How does a binder grip a surface where oily side chains lie among charged ones? Covering hydrocarbon is usually favorable, but stripping water from a charge is costly unless a partner replaces it. A largely helical site on a DksA C4-type domain-containing protein from a Patescibacteria bacterium poses this problem to a nanobody.

Target sequence: MPEIIVDLPPSFKAPEVDAVLDKIFGRSRTKSIKDATCIKCEDTDLSFKDELSVIEYSISGLCQTCQDDLFGDE

Starting nanobody: QVQLVESGGRLVQTGGSLRLSCAASGDTFSIVIMGWFRQAPGKEREFVAAIMVKDGNAYYADSVAGRFTISRDNAKNTVALQMNSLKPEDTAIYYCAALSSNYGLLEDLYWGQGTQVTVSS

Predicted structure:
């Protein structure tokens, strides 16, 4: 399956969520997204499995691996 | 929908300890992060502590590191904030917060009603 690499701007739909994520991870979500880095692990090789994962990156700044870790059950 | 109910806030003396609790109900399976924020009179709401639900990793504001501990209770729908070595500057309304997944998207933030903590000299 082709992986999607997308140049989406940071989401501003949930500004209160954005502010909380910055505080928790100690990094700027918007800067991480603009720099194409993961807010959590700082990985720069961003490839996503589907459009939903790209949209999530624009919200949280999490790479595919970190999304899978955070949202997956044990 | 997620509902959060805080408990445990009260008046304590400087140097004392207090344990806050937050119980989550509703769509709790979608919760991925829980935490505490506080707001003192005339100040902006500030981050205190957060815990990642899946792996239990905790994050703390510098002002409380080493004095406060966030933890999950055995029920996993409840988080606690153990506050030790309390100072008057810790006086605030403490709010429980939950970040939840919506279709794999981290878009929903829920707040409790808040519990008052007052630290007197």
């Amino acid at each position: 399956m082709p992986e999607i690499i997308v140049d989406l701007p940071p989401s501003f739909k949930a500004p209160e969520v954005d502010a909380v994520l910055d505080k928790i991870f100690g990094r700027s979500r918007t800067k991480s997204i603009k720099d194409a880095t993961c807010i959590k692990c700082e990985d720069t090789d961003l490839s996503f499995k589907d459009e939903l994962s790209v949209i999530e990156y624009s919200i949280s700044g999490l790479c595919q691996t970190c999304q899978d870790d955070l949202f997956g059950d044990e | 929908q997620v509902q959060l109910v805080e408990s445990g806030g009260r008046l304590v003396q400087t140097g004392g300890s207090l344990r806050l609790s937050c119980a989550a109900s509703g769509d709790t399976f979608s919760i991925v992060i829980m935490g505490w924020f506080r707001q003192a009179p005339g100040k902006e709401r500030e981050f205190v502590a957060a815990i990642m639900v899946k792996d239990g990793n905790a994050y703390y504001a510098d002002s409380v590191a080493g004095r406060f501990t966030i933890s999950r209770d055995n029920a996993k729908n409840t988080v606690a904030l153990q506050m030790n070595s309390l100072k008057p500057e810790d006086t605030a309304i403490y709010y429980c917060a939950a970040l939840s997944s919506n279709y794999g998207l981290l878009e929903d933030l829920y707040w409790g009603q808040g519990t008052q903590v007052t630290v007197s000299s």

Every structure and outcome here comes from computational prediction, not from an experiment. Each variant is made from the incumbent, the best design so far, and compared with it. Edited residues always belong to the binder, and the residues they touch belong to the target; both chains are numbered sequentially.

## Variant 1

Binder V32 rests on target L70 and F71, Y59 on I24, and L109 on E16, V17 and V20, while D108 grazes V17. Is a variant with V32->I, Y59->E, D108->Y and L109->N worth pursuing?

Not for binding, which is predicted to stay about level. I32 keeps F71, N109 keeps V17, E59 adds K23, and Y108 finds no lasting partner. Gains and losses may cancel.

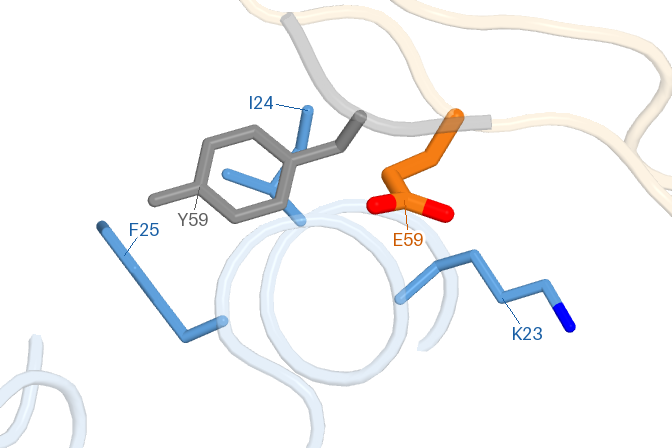
Y59->E beside target K23, I24 and F25, with the old side chain gray, the new one orange and the target blue. Only one of the repeated predictions is pictured each time, with dashes for its possible hydrogen bonds; the description keeps to bonds found in a majority of the models.

## Variant 2

In CDR2, A50 lies against target I24; in CDR3, E107 skims A14, V17 and I59. Up, down or flat: binding after A50->S and E107->L?

Flat, the prediction says. Both new residues keep the same neighbors, so the leucine probably buries little extra surface.

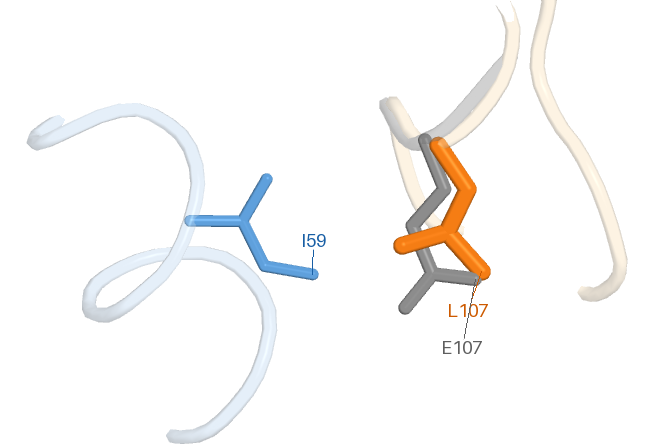
E107->L near target I59.

## Variant 3

CDR3's L105 nestles among target L52, I55, E56 and I59, and D108 brushes V17. True or false: L105->D with D108->A would cost some binding?

False; predicted binding is retained. D105 makes only glancing contact and A108 nothing steady, but binder Y103 now engages target L52, S53 and E56, which may compensate.

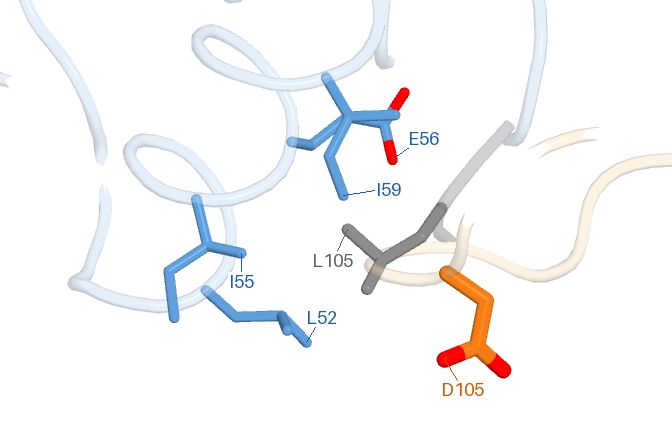
L105->D with target L52, I55, E56 and I59.

## Variant 4

Within CDR3, L99 covers target V17 and V20, L105 the helix from L52 to I59, and L106 both L21 and F71; D108 grazes V17. Are L99->K, L105->G, L106->S and D108->I worth pursuing together?

No, predicted binding is far worse, and the binder cannot be placed reliably. Removing so much leucine surface probably dismantles the hydrophobic contact, though no single edit can be blamed.

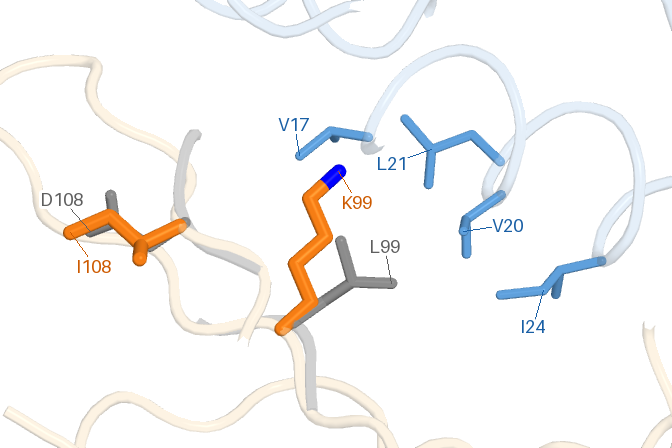
L99->K and D108->I laid onto the incumbent's pose, with target V17, V20, L21 and I24.

## Variant 5

Binder A50 touches target I24, K54 hydrogen-bonds to the G72 backbone, L106 covers L21 and F71, and E107 skims A14, V17 and I59. Does binding go up, down or stay flat after A50->S, K54->R, L106->M and E107->R?

Computed binding stays flat. R54 bonds to the D69 backbone instead, while M106 adds L70 and keeps the backbone hydrogen bond to E56. Flexible, oily methionine seems a fair substitute for leucine here.

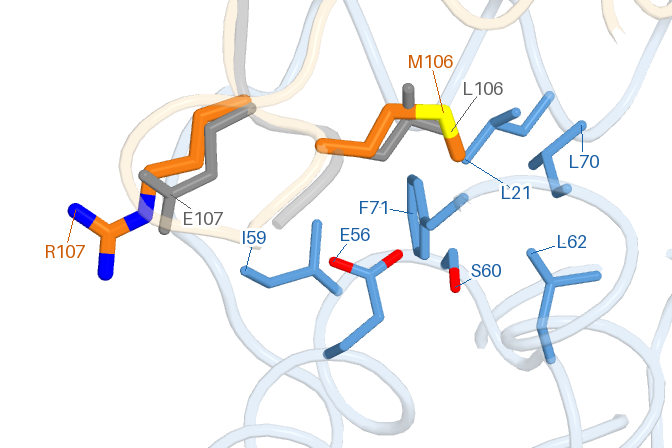
L106->M and E107->R with target L21, E56, I59, L70 and F71.

## Variant 6

Binder I33 lightly touches target L21 and I24, as D55 does K40. L105 sits on the L52 helix, and L109 on E16, V17 and V20. True or false: I33->M, D55->E, L105->H and L109->R would cost binding?

True; the predicted loss is large, and no dependable arrangement emerges. Other variants tolerate polar residues at 105 or 109, so losing both leucines at once may be the trouble.

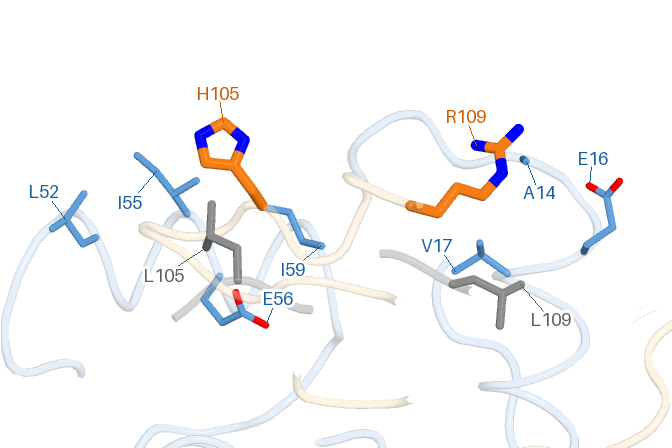
L105->H and L109->R with target E16, V17, L52, I55, E56 and I59.

## Variant 7

The ring of CDR2's Y59 leans on target I24. Is the Y59->N variant worth pursuing?

Not for binding; the prediction is essentially unchanged. N59 still touches I24 and hydrogen-bonds to its backbone, suggesting the ring is dispensable. The starting design remains the incumbent.

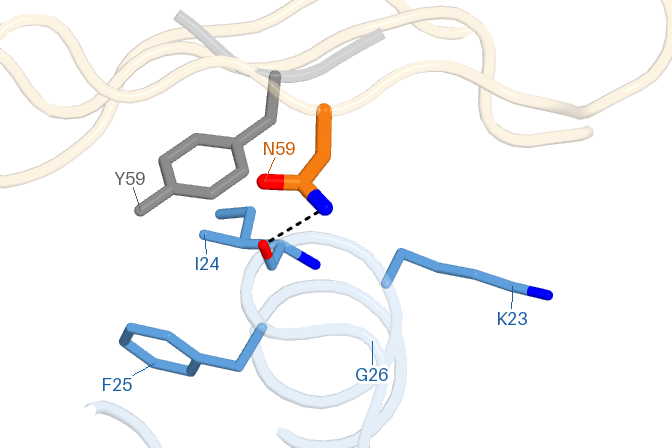
Y59->N beside target K23, I24, F25 and G26.

## Variant 8

G104 in CDR3 has no side chain and scarcely reaches target E56 and F71. Up, down or flat: binding after G104->H?

Up, by prediction, and this variant becomes the incumbent. H104 settles against F71, where its ring probably covers aromatic surface that glycine leaves open.

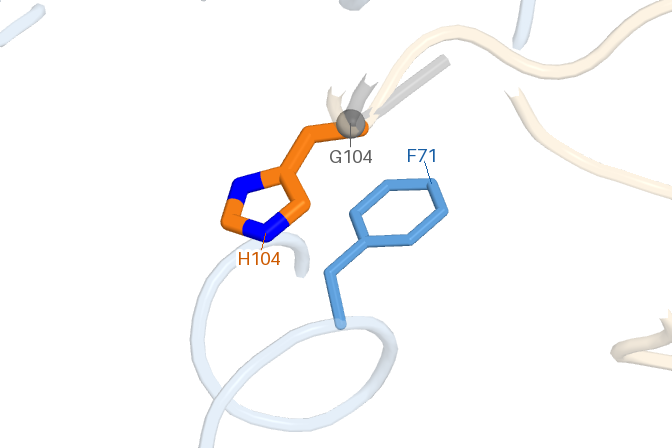
G104->H beside target F71.

## Variant 9

Binder Y59 contacts target I24, Y103 grazes L52, H104 meets F71, and L109 rests on E16 and V17. True or false: Y59->K, Y103->R, H104->R and L109->P would cost binding?

False; modelled binding improves, and all these edits carry forward. R104 forms a salt bridge with D50, hydrogen-bonds to S53 and touches L52 and E74, despite the nearby positive charge of target K49. K59 spans K23 and I24, P109 keeps V17, and R103 stays peripheral. The polar network may help, but this variant cannot apportion credit.

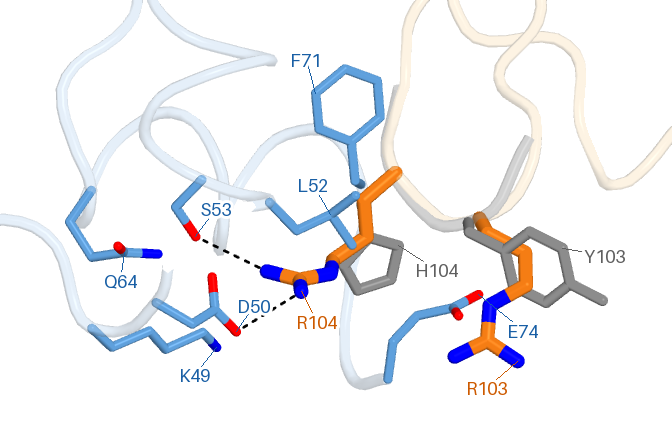
H104->R and Y103->R with target K49, D50, L52, S53, F71 and E74.

## Variant 10

Binder K59 lies along target K23 and I24, while R104 bonds to D50 and S53. Is K59->V with R104->V worth pursuing?

No, it is predicted to bind far worse. V59 keeps both neighbors, whereas V104 retains only L52. The missing salt bridge and hydrogen bond are the likelier cause, though the edits are not separated.

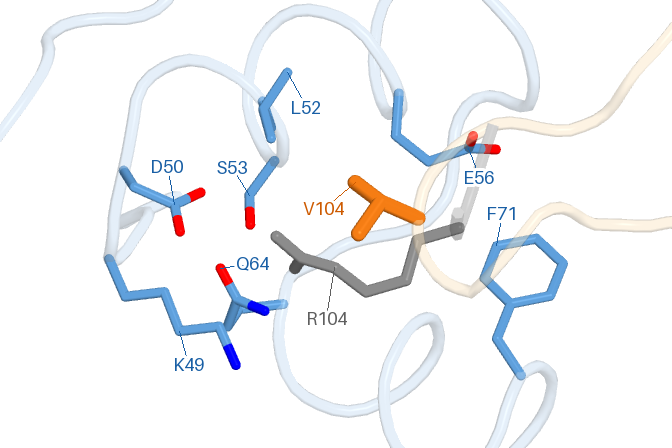
R104->V with target K49, D50, L52 and S53.

## Variant 11

In this incumbent, K54 hydrogen-bonds to the backbone of target D69, and R104 pairs with D50. Up, down or flat after K54->P and R104->I?

Predicted binding goes sharply down. P54 rests on L70 and I104 on L52. Neither side chain can donate a hydrogen bond, so both edits may contribute.

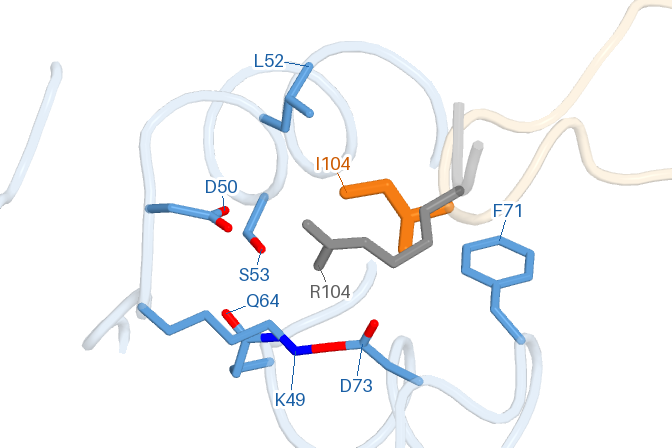
R104->I with target K49, D50, L52 and S53.

## Variant 12

CDR3's D108 now forms a salt bridge with target K13 and a hydrogen bond to the A14 backbone. True or false: D108->R would cost binding?

True, computed binding falls. R108 loses both links and merely brushes E16 and V17. Uncharged replacements are tolerated in earlier combinations, before this bridge appears, so aspartate's value probably depends on having K13 within reach.

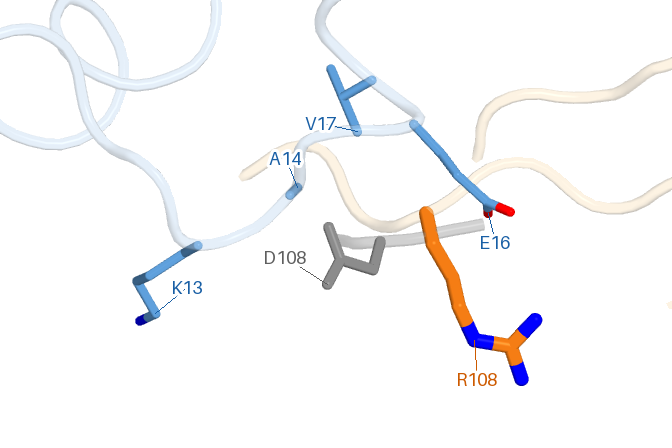
D108->R with target K13, A14, E16 and V17.

## Variant 13

Binder L105 touches target L52, I55, E56 and I59. Is L105->I, which only moves a branch in the side chain, worth pursuing?

No, it is predicted to bind worse. I105 loses I55, and contacts shift around binder I33 and F37. Since aspartate also gives up I55 in variant 3 without penalty, that loss alone does not explain the result.

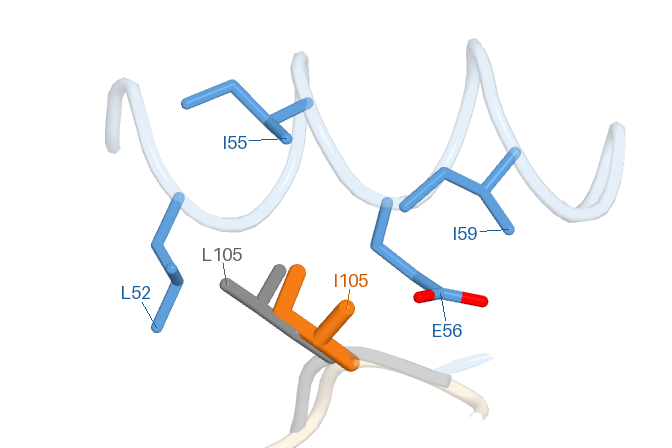
L105->I with target L52, I55, E56 and I59.

## Variant 14

In CDR3, L99 covers target V20 and S101 meets F71. Up, down or flat: binding after L99->D and S101->P?

Far down in the prediction, and the binder shifts position. P101 still meets F71, but D99 has no stable partner. A carboxylate suits oily V20 poorly, and proline may constrain the loop; either could be responsible.

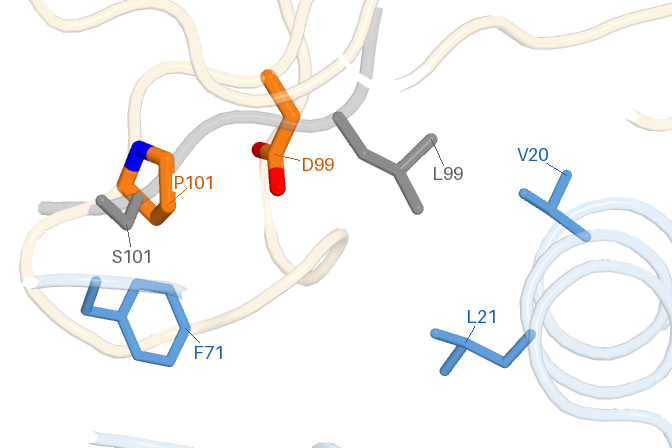
S101->P and L99->D with target V20, L21 and F71.

## Variant 15

Binder R104 bonds to target D50 and S53. True or false: R104->K, which preserves the charge, would cost binding?

True, predicted binding drops. K104 keeps the S53 hydrogen bond and touches L52, Q67 and F71, but makes no salt bridge. Charge alone seems insufficient; arginine's broad guanidinium group probably reaches acidic partners more readily.

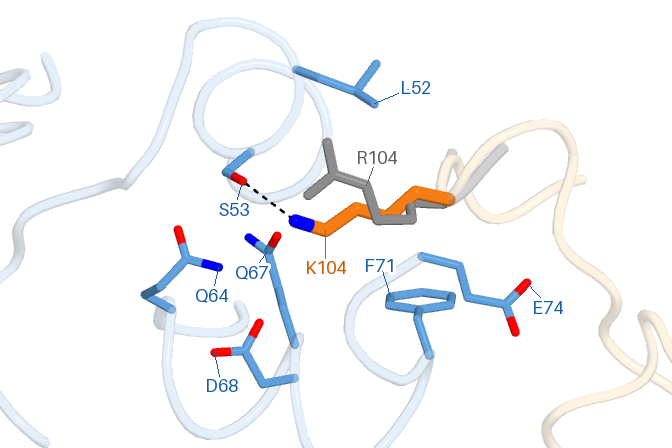
R104->K with target L52, S53, Q67 and F71.

## Variant 16

Binder S101 sits against target F71, and L105 against L52, I55, E56 and I59. Is S101->H with L105->I worth pursuing?

Yes, it is predicted to bind better and becomes the incumbent. H101 contacts F71, and I105 keeps L52 and E56. Binder R104 also reaches target F71, and binder L106 gains I59. Because L105->I alone is unfavorable, histidine makes the difference in this pairing, perhaps by organizing the loop around F71.

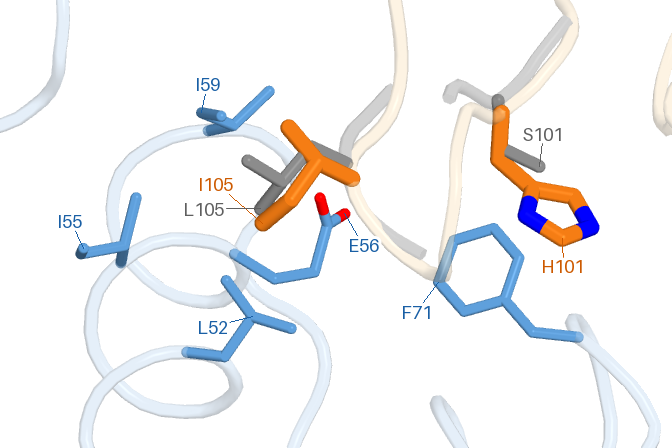
L105->I and S101->H with target L52, I55, E56, I59 and F71.

## Variant 17

CDR3's N102 has no regular partner, while I105 touches target L52 and E56. Up, down or flat after N102->S and I105->L?

Modelled binding goes steeply down. L105 regains I55 and I59, while binder L106 loses I59 and binder Y60 loses its backbone hydrogen bond to target K23. These contacts do not readily explain so large a fall; N102 may support the loop's shape.

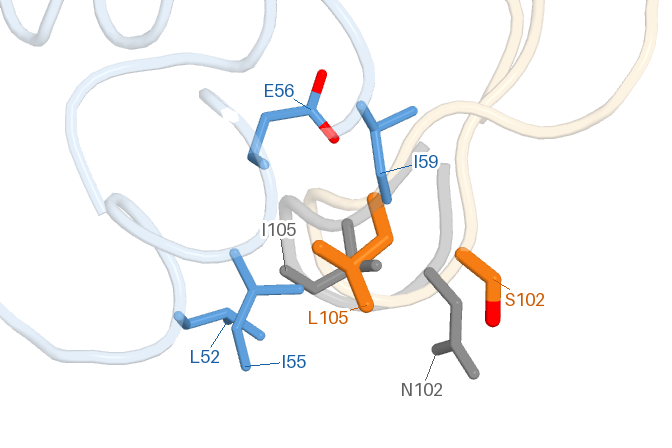
I105->L and N102->S with target L52, I55, E56 and I59.

## Variant 18

CDR1's V32 lies on target L70 and F71, and CDR3's P109 on V17. True or false: V32->D with P109->L would cost binding?

True, and the predicted cost is large. D32 remains against L70 and F71, while L109 meets E16 and V20. Leucine occupies 109 in earlier incumbents, so suspicion falls mainly on pressing a charge against hydrocarbon at 32.

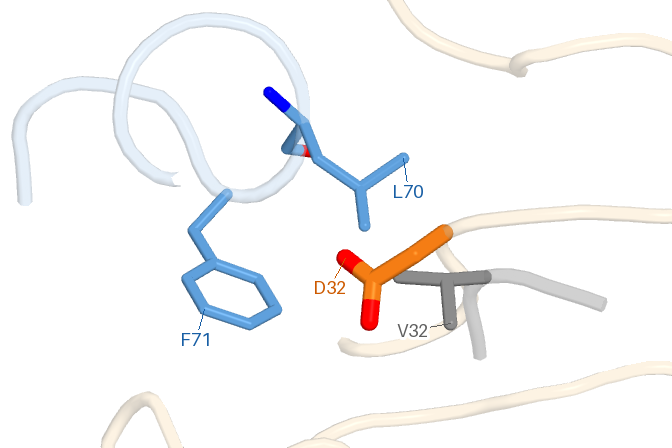
V32->D beside target L70 and F71.

## Variant 19

Binder V32 covers target L70 and F71, A50 and M52 both touch I24, and R104 now bridges to D68 while contacting F71. Are V32->R, A50->W, M52->I and R104->M worth pursuing together?

No, binding is predicted to be far worse. The binder moves: R32 keeps only L70, W50 stays on I24, I52 leaves it, and M104 lands on I55, E56 and I59. Added bulk and the lost salt bridge are both plausible causes.

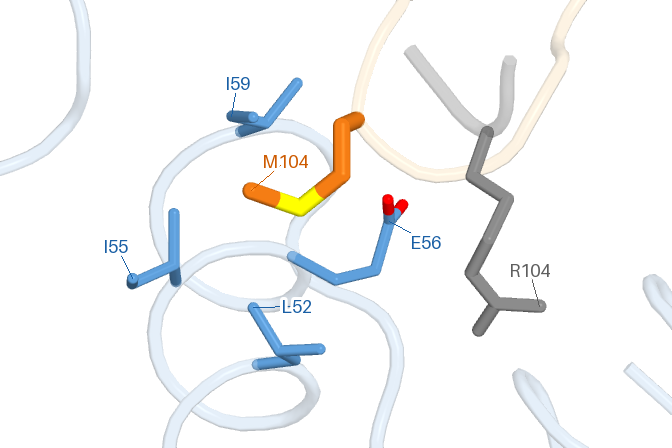
R104->M with target L52, I55, E56 and I59, the old binder laid onto the new pose.

## The resulting design

The best design overall is variant 16, with far better predicted binding than the start, although confidence in its modelled interface is only moderate. It carries Y59->K, S101->H, Y103->R, G104->R, L105->I and L109->P.

Final sequence: QVQLVESGGRLVQTGGSLRLSCAASGDTFSIVIMGWFRQAPGKEREFVAAIMVKDGNAKYADSVAGRFTISRDNAKNTVALQMNSLKPEDTAIYYCAALSHNRRILEDPYWGQGTQVTVSS

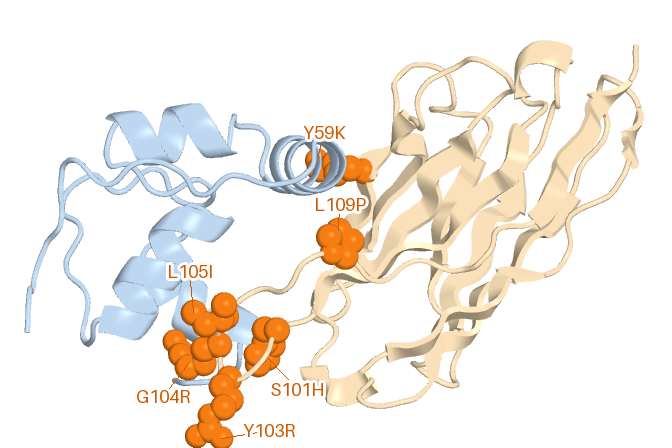
The final complex, with the target pale blue, the binder pale orange and the side chains that differ from the start as orange spheres.

## What this target wants

The predictions favor hydrophobic cover for the target's oily residues: binder V32 on L70 and F71, L99 on V20, L106 on I59 and F71, and A50 and M52 on I24. They also favor histidine at binder 101 against target F71, paired with isoleucine at 105.

Around that core, they favor matched charges. The clearest cases are arginine at binder 104, within reach of target D50 or D68, and aspartate at 108 facing target K13. Framework R45 and D62 add modelled salt bridges to target E16 and K23, though neither is tested by an edit. Binder position 59 appears more permissive.

The predictions disfavor replacing R104, even with lysine, and reversing the charge at 108. With less certainty, since the edits come in groups, they argue against charges at 32 or 99, removing several CDR3 leucines together, and changing N102 and I105 together in the final loop.